Substitutions in a nanobody against a ribonuclease P protein

The target was the ribonuclease P protein component from Crocinitomicaceae: MNESFGKEYKLCSKKVMATVFEEGKTEKVYPFLLRYLAVDLRTNTRFQIVISVPKRKFKKAVDRNRIKRLIREAVRKKKYIIEEAITEEESQLALFLIYTSSQEESYQKIIDKIEALFLRLVENRA

The starting binder was a 120-residue nanobody: DVQLVESGGGLVQAGGSLRLSCAASGFTISNSRMYWGRQAPGKGREWVSGIRPAGTNTAYASSVKGRFTISRDNAKNTLYLQMNNLKPEDTALYYCARMDESDDDTNLYWGQGTQVTVSS

The two are predicted to dock like this:
Amino acid sequence: MNESFGKEYKLCSKKVMATVFEEGKTEKVYPFLLRYLAVDLRTNTRFQIVISVPKRKFKKAVDRNRIKRLIREAVRKKKYIIEEAITEEESQLALFLIYTSSQEESYQKIIDKIEALFLRLVENRA
Amino acid sequence: DVQLVESGGGLVQAGGSLRLSCAASGFTISNSRMYWGRQAPGKGREWVSGIRPAGTNTAYASSVKGRFTISRDNAKNTLYLQMNNLKPEDTALYYCARMDESDDDTNLYWGQGTQVTVSS
Repeated sequence: MNESFGKEYKLCSKKVMATVFEEGKTEKVYPFLLRYLAVDLRTNTRFQIVISVPKRKFKKAVDRNRIKRLIREAVRKKKYIIEEAITEEESQLALFLIYTSSQEESYQKIIDKIEALFLRLVENRA
Repeated sequence: DVQLVESGGGLVQAGGSLRLSCAASGFTISNSRMYWGRQAPGKGREWVSGIRPAGTNTAYASSVKGRFTISRDNAKNTLYLQMNNLKPEDTALYYCARMDESDDDTNLYWGQGTQVTVSS
């Protein structure tokens, strides 16, 4: 499986982010809330993602960045679920992933919940 | 209480077939998203196949498409994985799983697993 997770996966387009927020669908697997939308991306990746850790729950940037790093690693390990489910002939996904816990969860919980979230995502998007 | 008990693993030569079973209790299998996963030595657990509630909609990891078939028997409350044309790289501990989608919290519950060993 491909575990590289470079900038080609980063959702940077403000227009796409706004559209995902306005028109997207929602999946919830605590501690995550996921907004997603089928889109045509300019990259060859099956998806692009933005990861949000809200300031209102974690005031210090160092804490938010640490949590983002754990989530990025979990996404890197589990993104194959999405990449194997979406063929090159299908629309790609824009993902807006929000961390909703007020606590810093363990990596093991984060990766287990990312797995469950991605399994539900690929089944529900069809 | 929810239990998942896998069986049907064993030793098989490359090119052979096995059928795995997962006996479920404490819930109705047709009302749940069910999965097979596997864990090879020295690797993390990976998804293999899934089946949606109350239907025949199935999905497979690319490494097993065309060789493995997930199915269920609702009368027996049992999930199956038919594995054909087995390869040494299919050697792993195979787990079934139930996705519990109660309210806002979703958990995967994994069984204990059944060992599949494919000799060359």

The site was largely helical. Target residues A116 and L119 offered a nonpolar patch among charged K113, E115, R120 and E123, with further surface around V29 and Y80. The nanobody met this patch with Y35 from CDR1, framework W47, and M99 and L108 from CDR3, while its R33, E101 and D105 paired with surrounding charges. Numbering is sequential along each chain and follows no antibody scheme. Every structure and binding outcome here was computed rather than measured.

The first candidate carried R52N+N57K+D105Q, and predicted affinity rose. In CDR3, Q105 gave up a salt bridge to target K113 for a backbone hydrogen bond and lay against target Y30, whose backbone now bonded to that of binder D104. In CDR2, N52 lost the arginine's hold on target E123, which K57 only grazed. The contacts with Y30 may have outweighed the losses. All three substitutions were carried forward as the current lead.

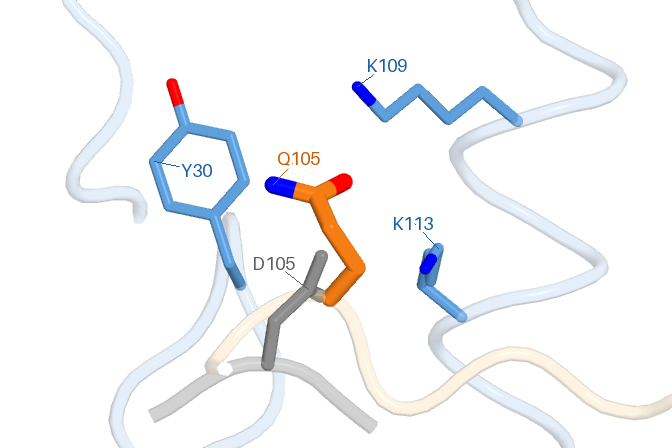
D105Q with target Y30, K109 and K113, showing the old side chain in gray, the new in orange and the target's residues in blue. These views use one predicted model apiece and draw its polar contacts as dashes; the text counts only contacts that most of the models share.

With E101D+Q105D in CDR3, predicted affinity fell. The shorter D101 kept the salt bridge to target R120 but no longer packed against it. D105 recovered its bridge to target K113, while the contacts with target Y30 disappeared. Either loss could have mattered.

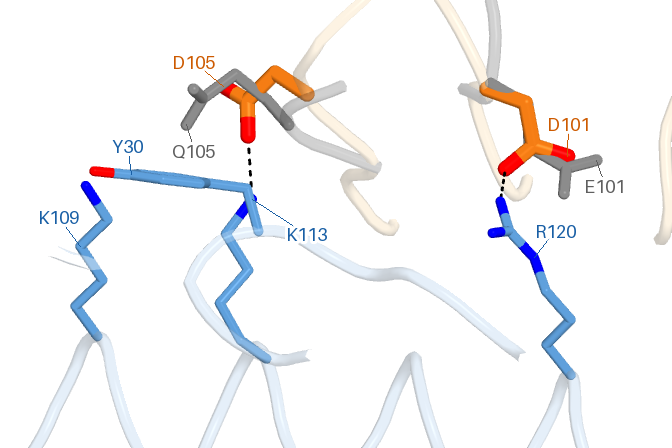
Q105D and E101D with target Y30, K113 and R120.

K57N+Q105D, which restored two starting residues, was predicted to bind worse than the current lead. Binder position 57 hardly reached the target in either form, so the likelier cause was D105 again trading contact with target Y30 for the bridge to target K113.

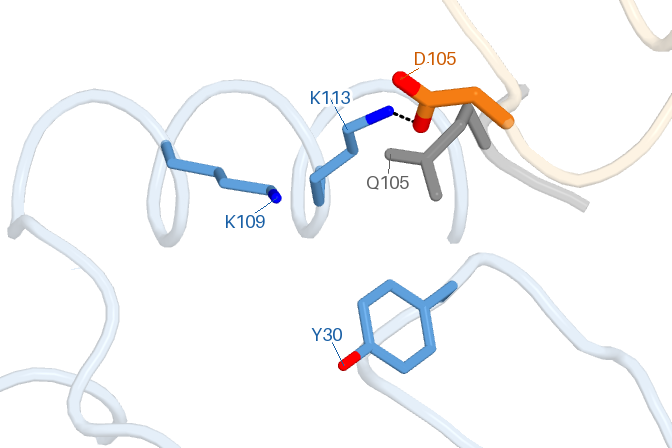
Q105D with target Y30, K109 and K113.

Next came R33Y+Y35R+M99V, and predicted affinity fell sharply. The candidate could not be placed reliably on the target. In the current lead, R33 and Y35 both bonded to target E123, and M99 rested on target A116 and R120. Moving the positive charge and shortening the methionine may have disrupted this cluster.

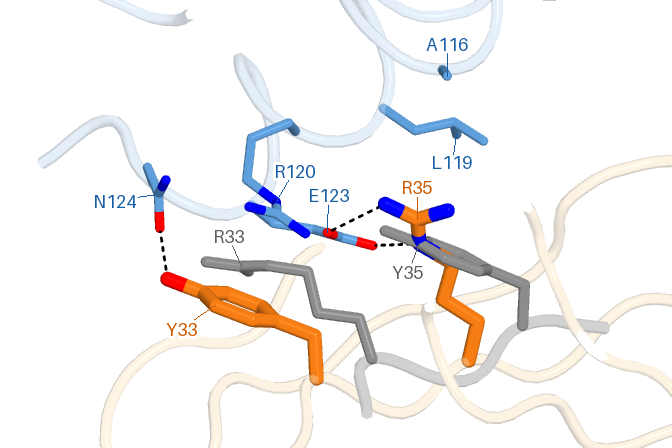
Y35R and R33Y with target L119, R120, E123 and N124.

Y35W+N107Q was predicted to bind far worse, and its position on the target was uncertain. Binder Y35 had fitted against target L119 and E123, where tryptophan may be too bulky. The longer glutamine may also have missed the hydrogen bond from CDR3 N107 to target K113.

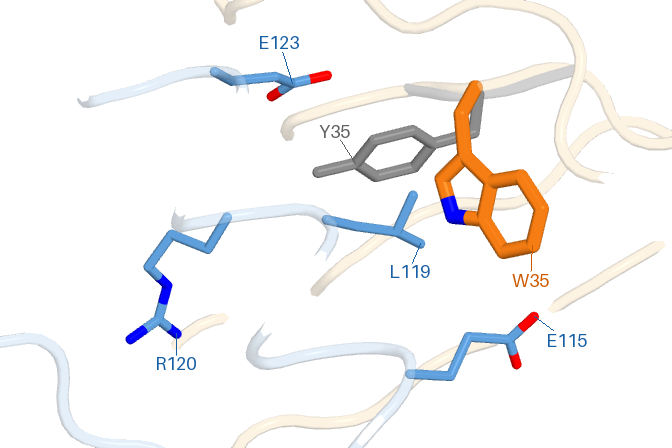
Y35W overlaid on the current lead's pose, with target L119, R120 and E123.

K57N+Q105D+L108I left predicted affinity about level and was not kept. Binder L108 had touched target E115, A116 and L119, whereas I108 retained only A116. Since K57N+Q105D alone had done worse, isoleucine apparently made up the difference, although the contacts did not show how.

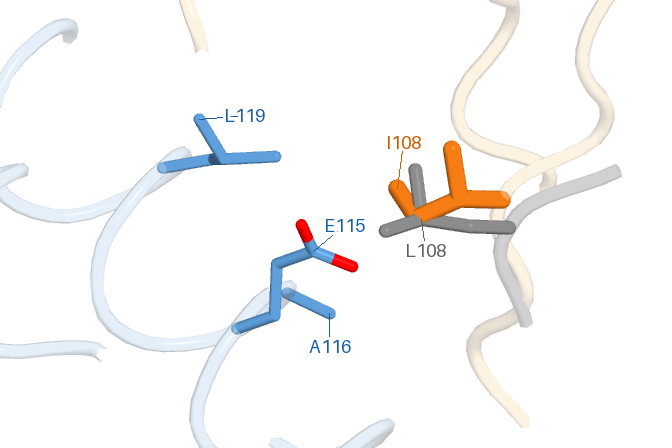
L108I with target E115, A116 and L119.

For E101G+L108V, predicted affinity fell steeply, and no dependable complex emerged. Glycine removed the side chain that had paired with target R120, and valine offered less reach toward target A116 and L119. Weakening two CDR3 anchors together may have been too much.

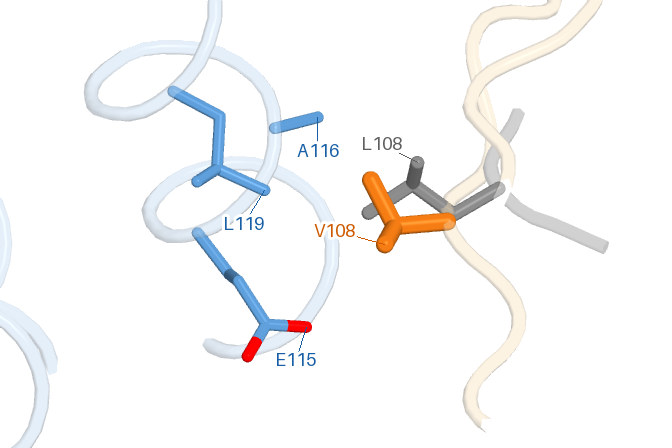
L108V with target E115, A116 and L119.

The candidate with Y35L+L108K was predicted to bind much worse, with no clear binding mode. Leucine could not supply the tyrosine's ring or its hydrogen bond to target E123. Lysine brought a charge to a position facing nonpolar target A116 and L119, probably a poor match despite nearby target E115.

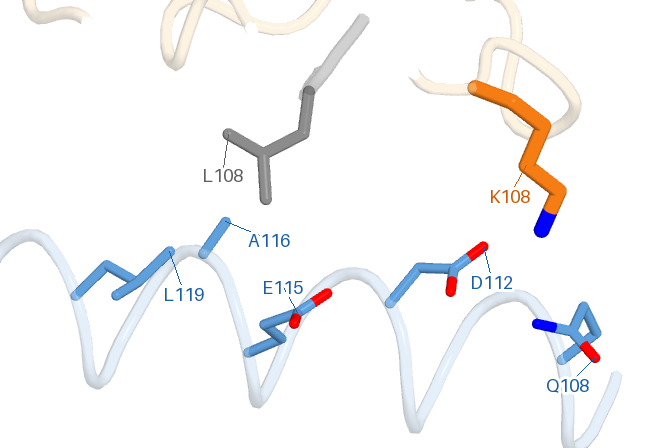
L108K overlaid on the current lead's pose, with target D112, E115, A116 and L119.

Y35V+E101A+Q105P brought a large fall in predicted affinity and left the new contacts unresolved. It removed side chains that had engaged target E123, R120 and Y30, respectively, and proline also restricted the CDR3 backbone. No single substitution could be blamed.

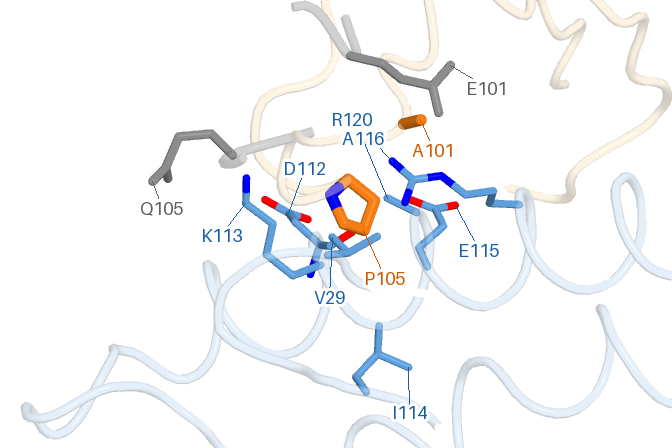
Q105P and E101A overlaid on the current lead's pose, with target V29, K113, A116 and R120.

D100V+D103P+Q105D was predicted to bind about as well as the current lead, which stayed in place. D105 again exchanged target Y30 for a salt bridge to target K113. Binder positions 100 and 103 made no lasting contact before or after, so any compensation was presumably indirect, through CDR3 shape or charge.

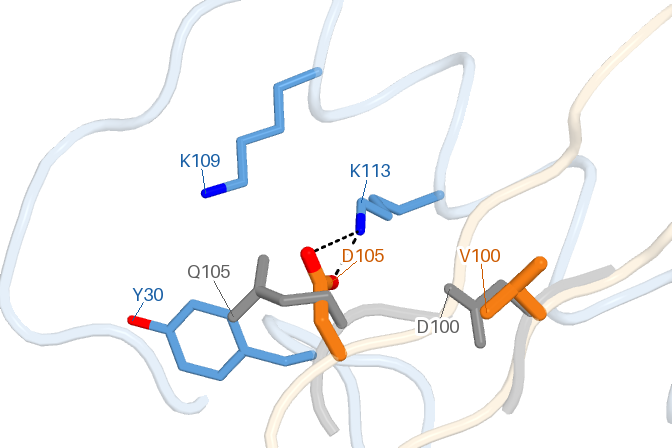
Q105D and D100V with target Y30, K109 and K113.

After D104W+T106F in CDR3, predicted affinity was essentially unchanged. Both rings reached target K28, and F106 still lay against target V29 and R120 but lacked the threonine's hydrogen bond to R120. The added packing may merely have offset that loss, and neither substitution was kept.

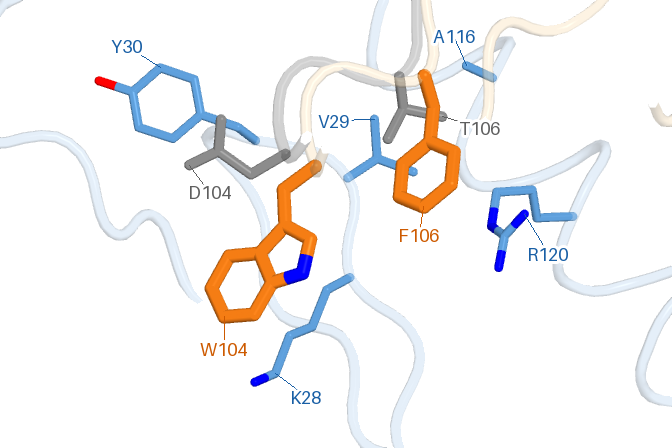
T106F and D104W with target K28, V29, Y30 and R120.

Y35F+K57Q+L108Y was predicted to bind far worse and gave no trustworthy structure of the complex. F35 lacked the hydroxyl for bonding to target E123, while Y108 may have crowded target A116 and L119. Binder K57 had been peripheral, making its replacement a less likely cause.

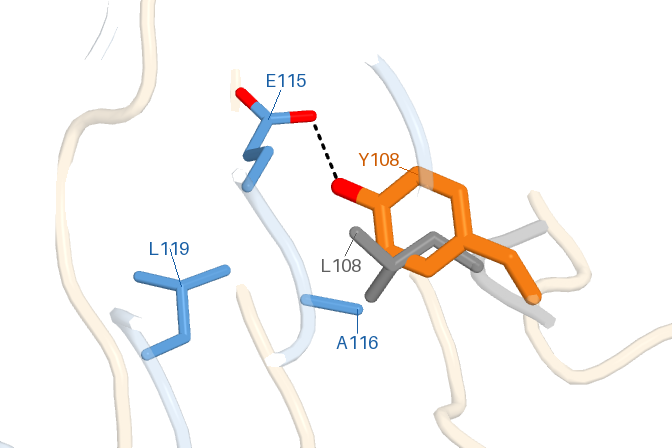
L108Y with target E115, A116 and L119.

With Y35S+G50L, predicted affinity fell. Small S35 lost contact with target L119 and E123. In CDR2, L50 packed against that glutamate, which glycine had only brushed, and binder M99 shifted from target A116 to L119. These contacts apparently could not replace the tyrosine.

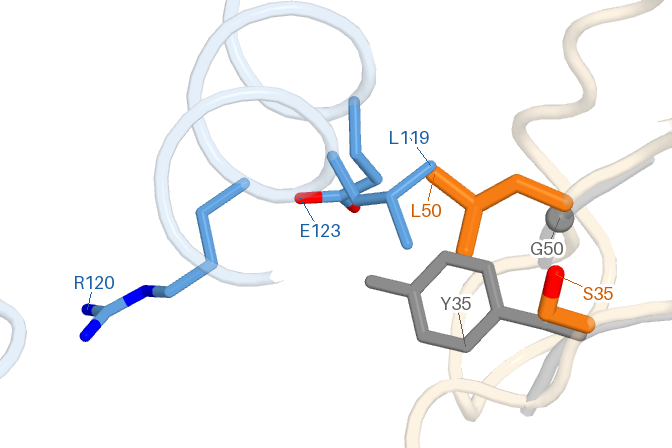
Y35S and G50L with target L119, R120 and E123.

Y35L+G50R+L108T was predicted to bind much worse, and its placement was unreliable. Arginine might in principle have paired with target E123, but it added considerable bulk, while the other substitutions shrank two side chains covering target L119.

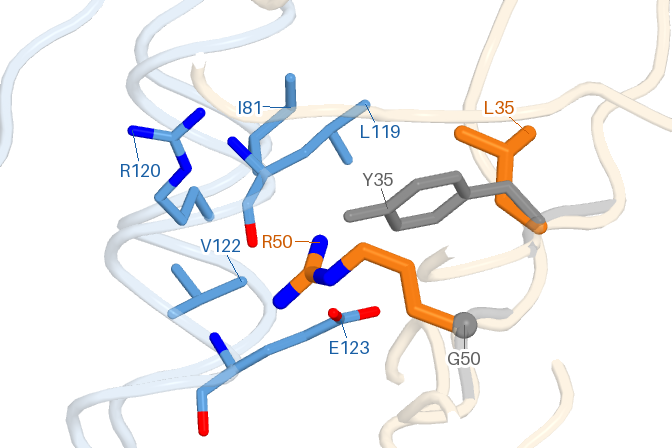
G50R and Y35L overlaid on the current lead's pose, with target I81, L119, V122 and E123.

When T58K+D104G was tried, predicted affinity rose. Neither K58 in CDR2 nor G104 in CDR3 held a steady contact, and the backbone bond to target Y30 was lost. Binder N52 now packed against target E123, and T106 replaced Q105 in making a backbone hydrogen bond to target K113. These shifts did not clearly explain the gain, though glycine may have relaxed the loop. This candidate became the current lead.

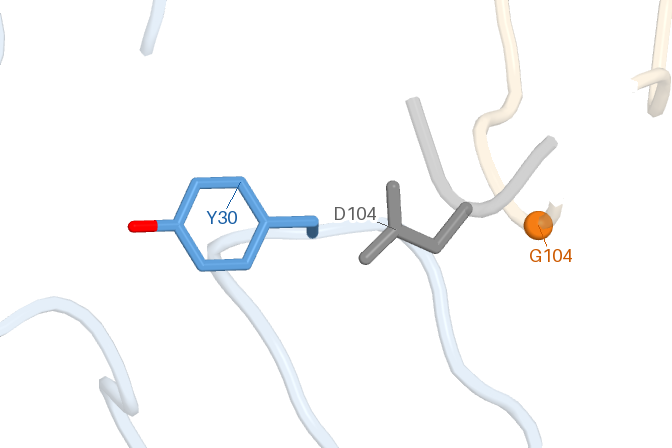
D104G with target Y30.

A59M+D103R was predicted to bind better than that lead, and both substitutions were kept. In CDR2, M59 reached target V122 and E123, where alanine had made no steady contact, and framework E46 gained contact with target M1. Binder Y35 and N52 lost hydrogen bonds to target E123, and binder W47 left target V122. The methionine's long nonpolar chain plausibly helped, but R103, though it had no stable partner, could also have contributed.

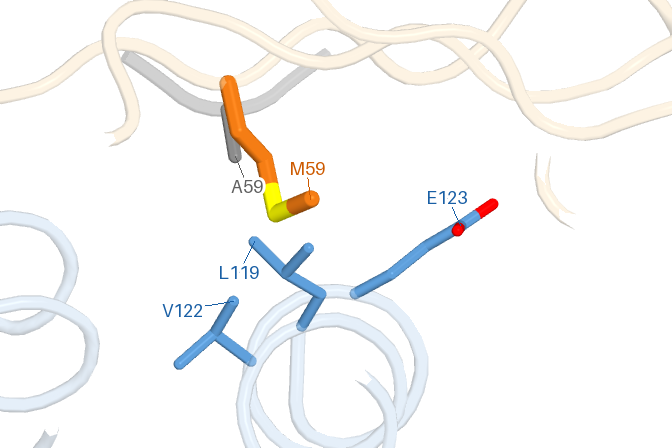
A59M with target L119, V122 and E123.

That candidate was the best overall, carried R52N+N57K+T58K+A59M+D103R+D104G+D105Q, and was predicted to bind far better than the start, with a confidently modelled interface: DVQLVESGGGLVQAGGSLRLSCAASGFTISNSRMYWGRQAPGKGREWVSGINPAGTKKMYASSVKGRFTISRDNAKNTLYLQMNNLKPEDTALYYCARMDESRGQTNLYWGQGTQVTVSS

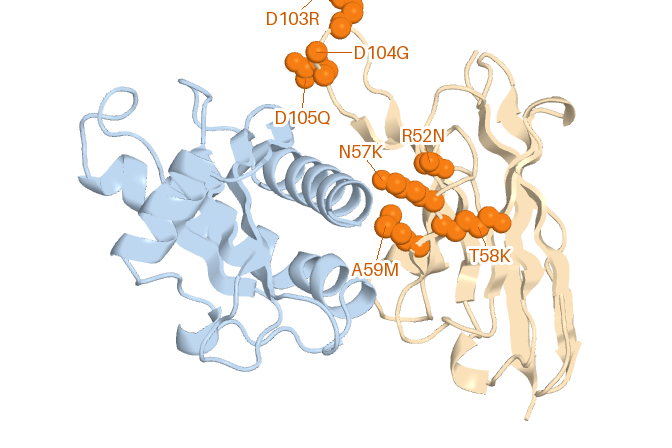
The final complex, with the target pale blue, the binder pale orange and side chains that differ from the start as orange spheres.

Against this target, the predictions favored nonpolar cover for target A116 and L119, supplied by binder Y35, W47, M99 and L108, with isoleucine tolerated at 108. Around that core they favored matched polar partners: binder R33 for target E123, binder E101 and T106 for target R120, binder N107 for target K113, and binder S62 for target E84. Gains came at the edges, in combinations that included methionine at binder position 59, glycine at 104 and glutamine in place of aspartate at 105. Aromatic rings at 104 and 106 brought no net benefit. The predictions argued against replacing binder Y35, shortening E101, or putting a smaller, charged or aromatic residue at 108, although each of these was tested only alongside other substitutions.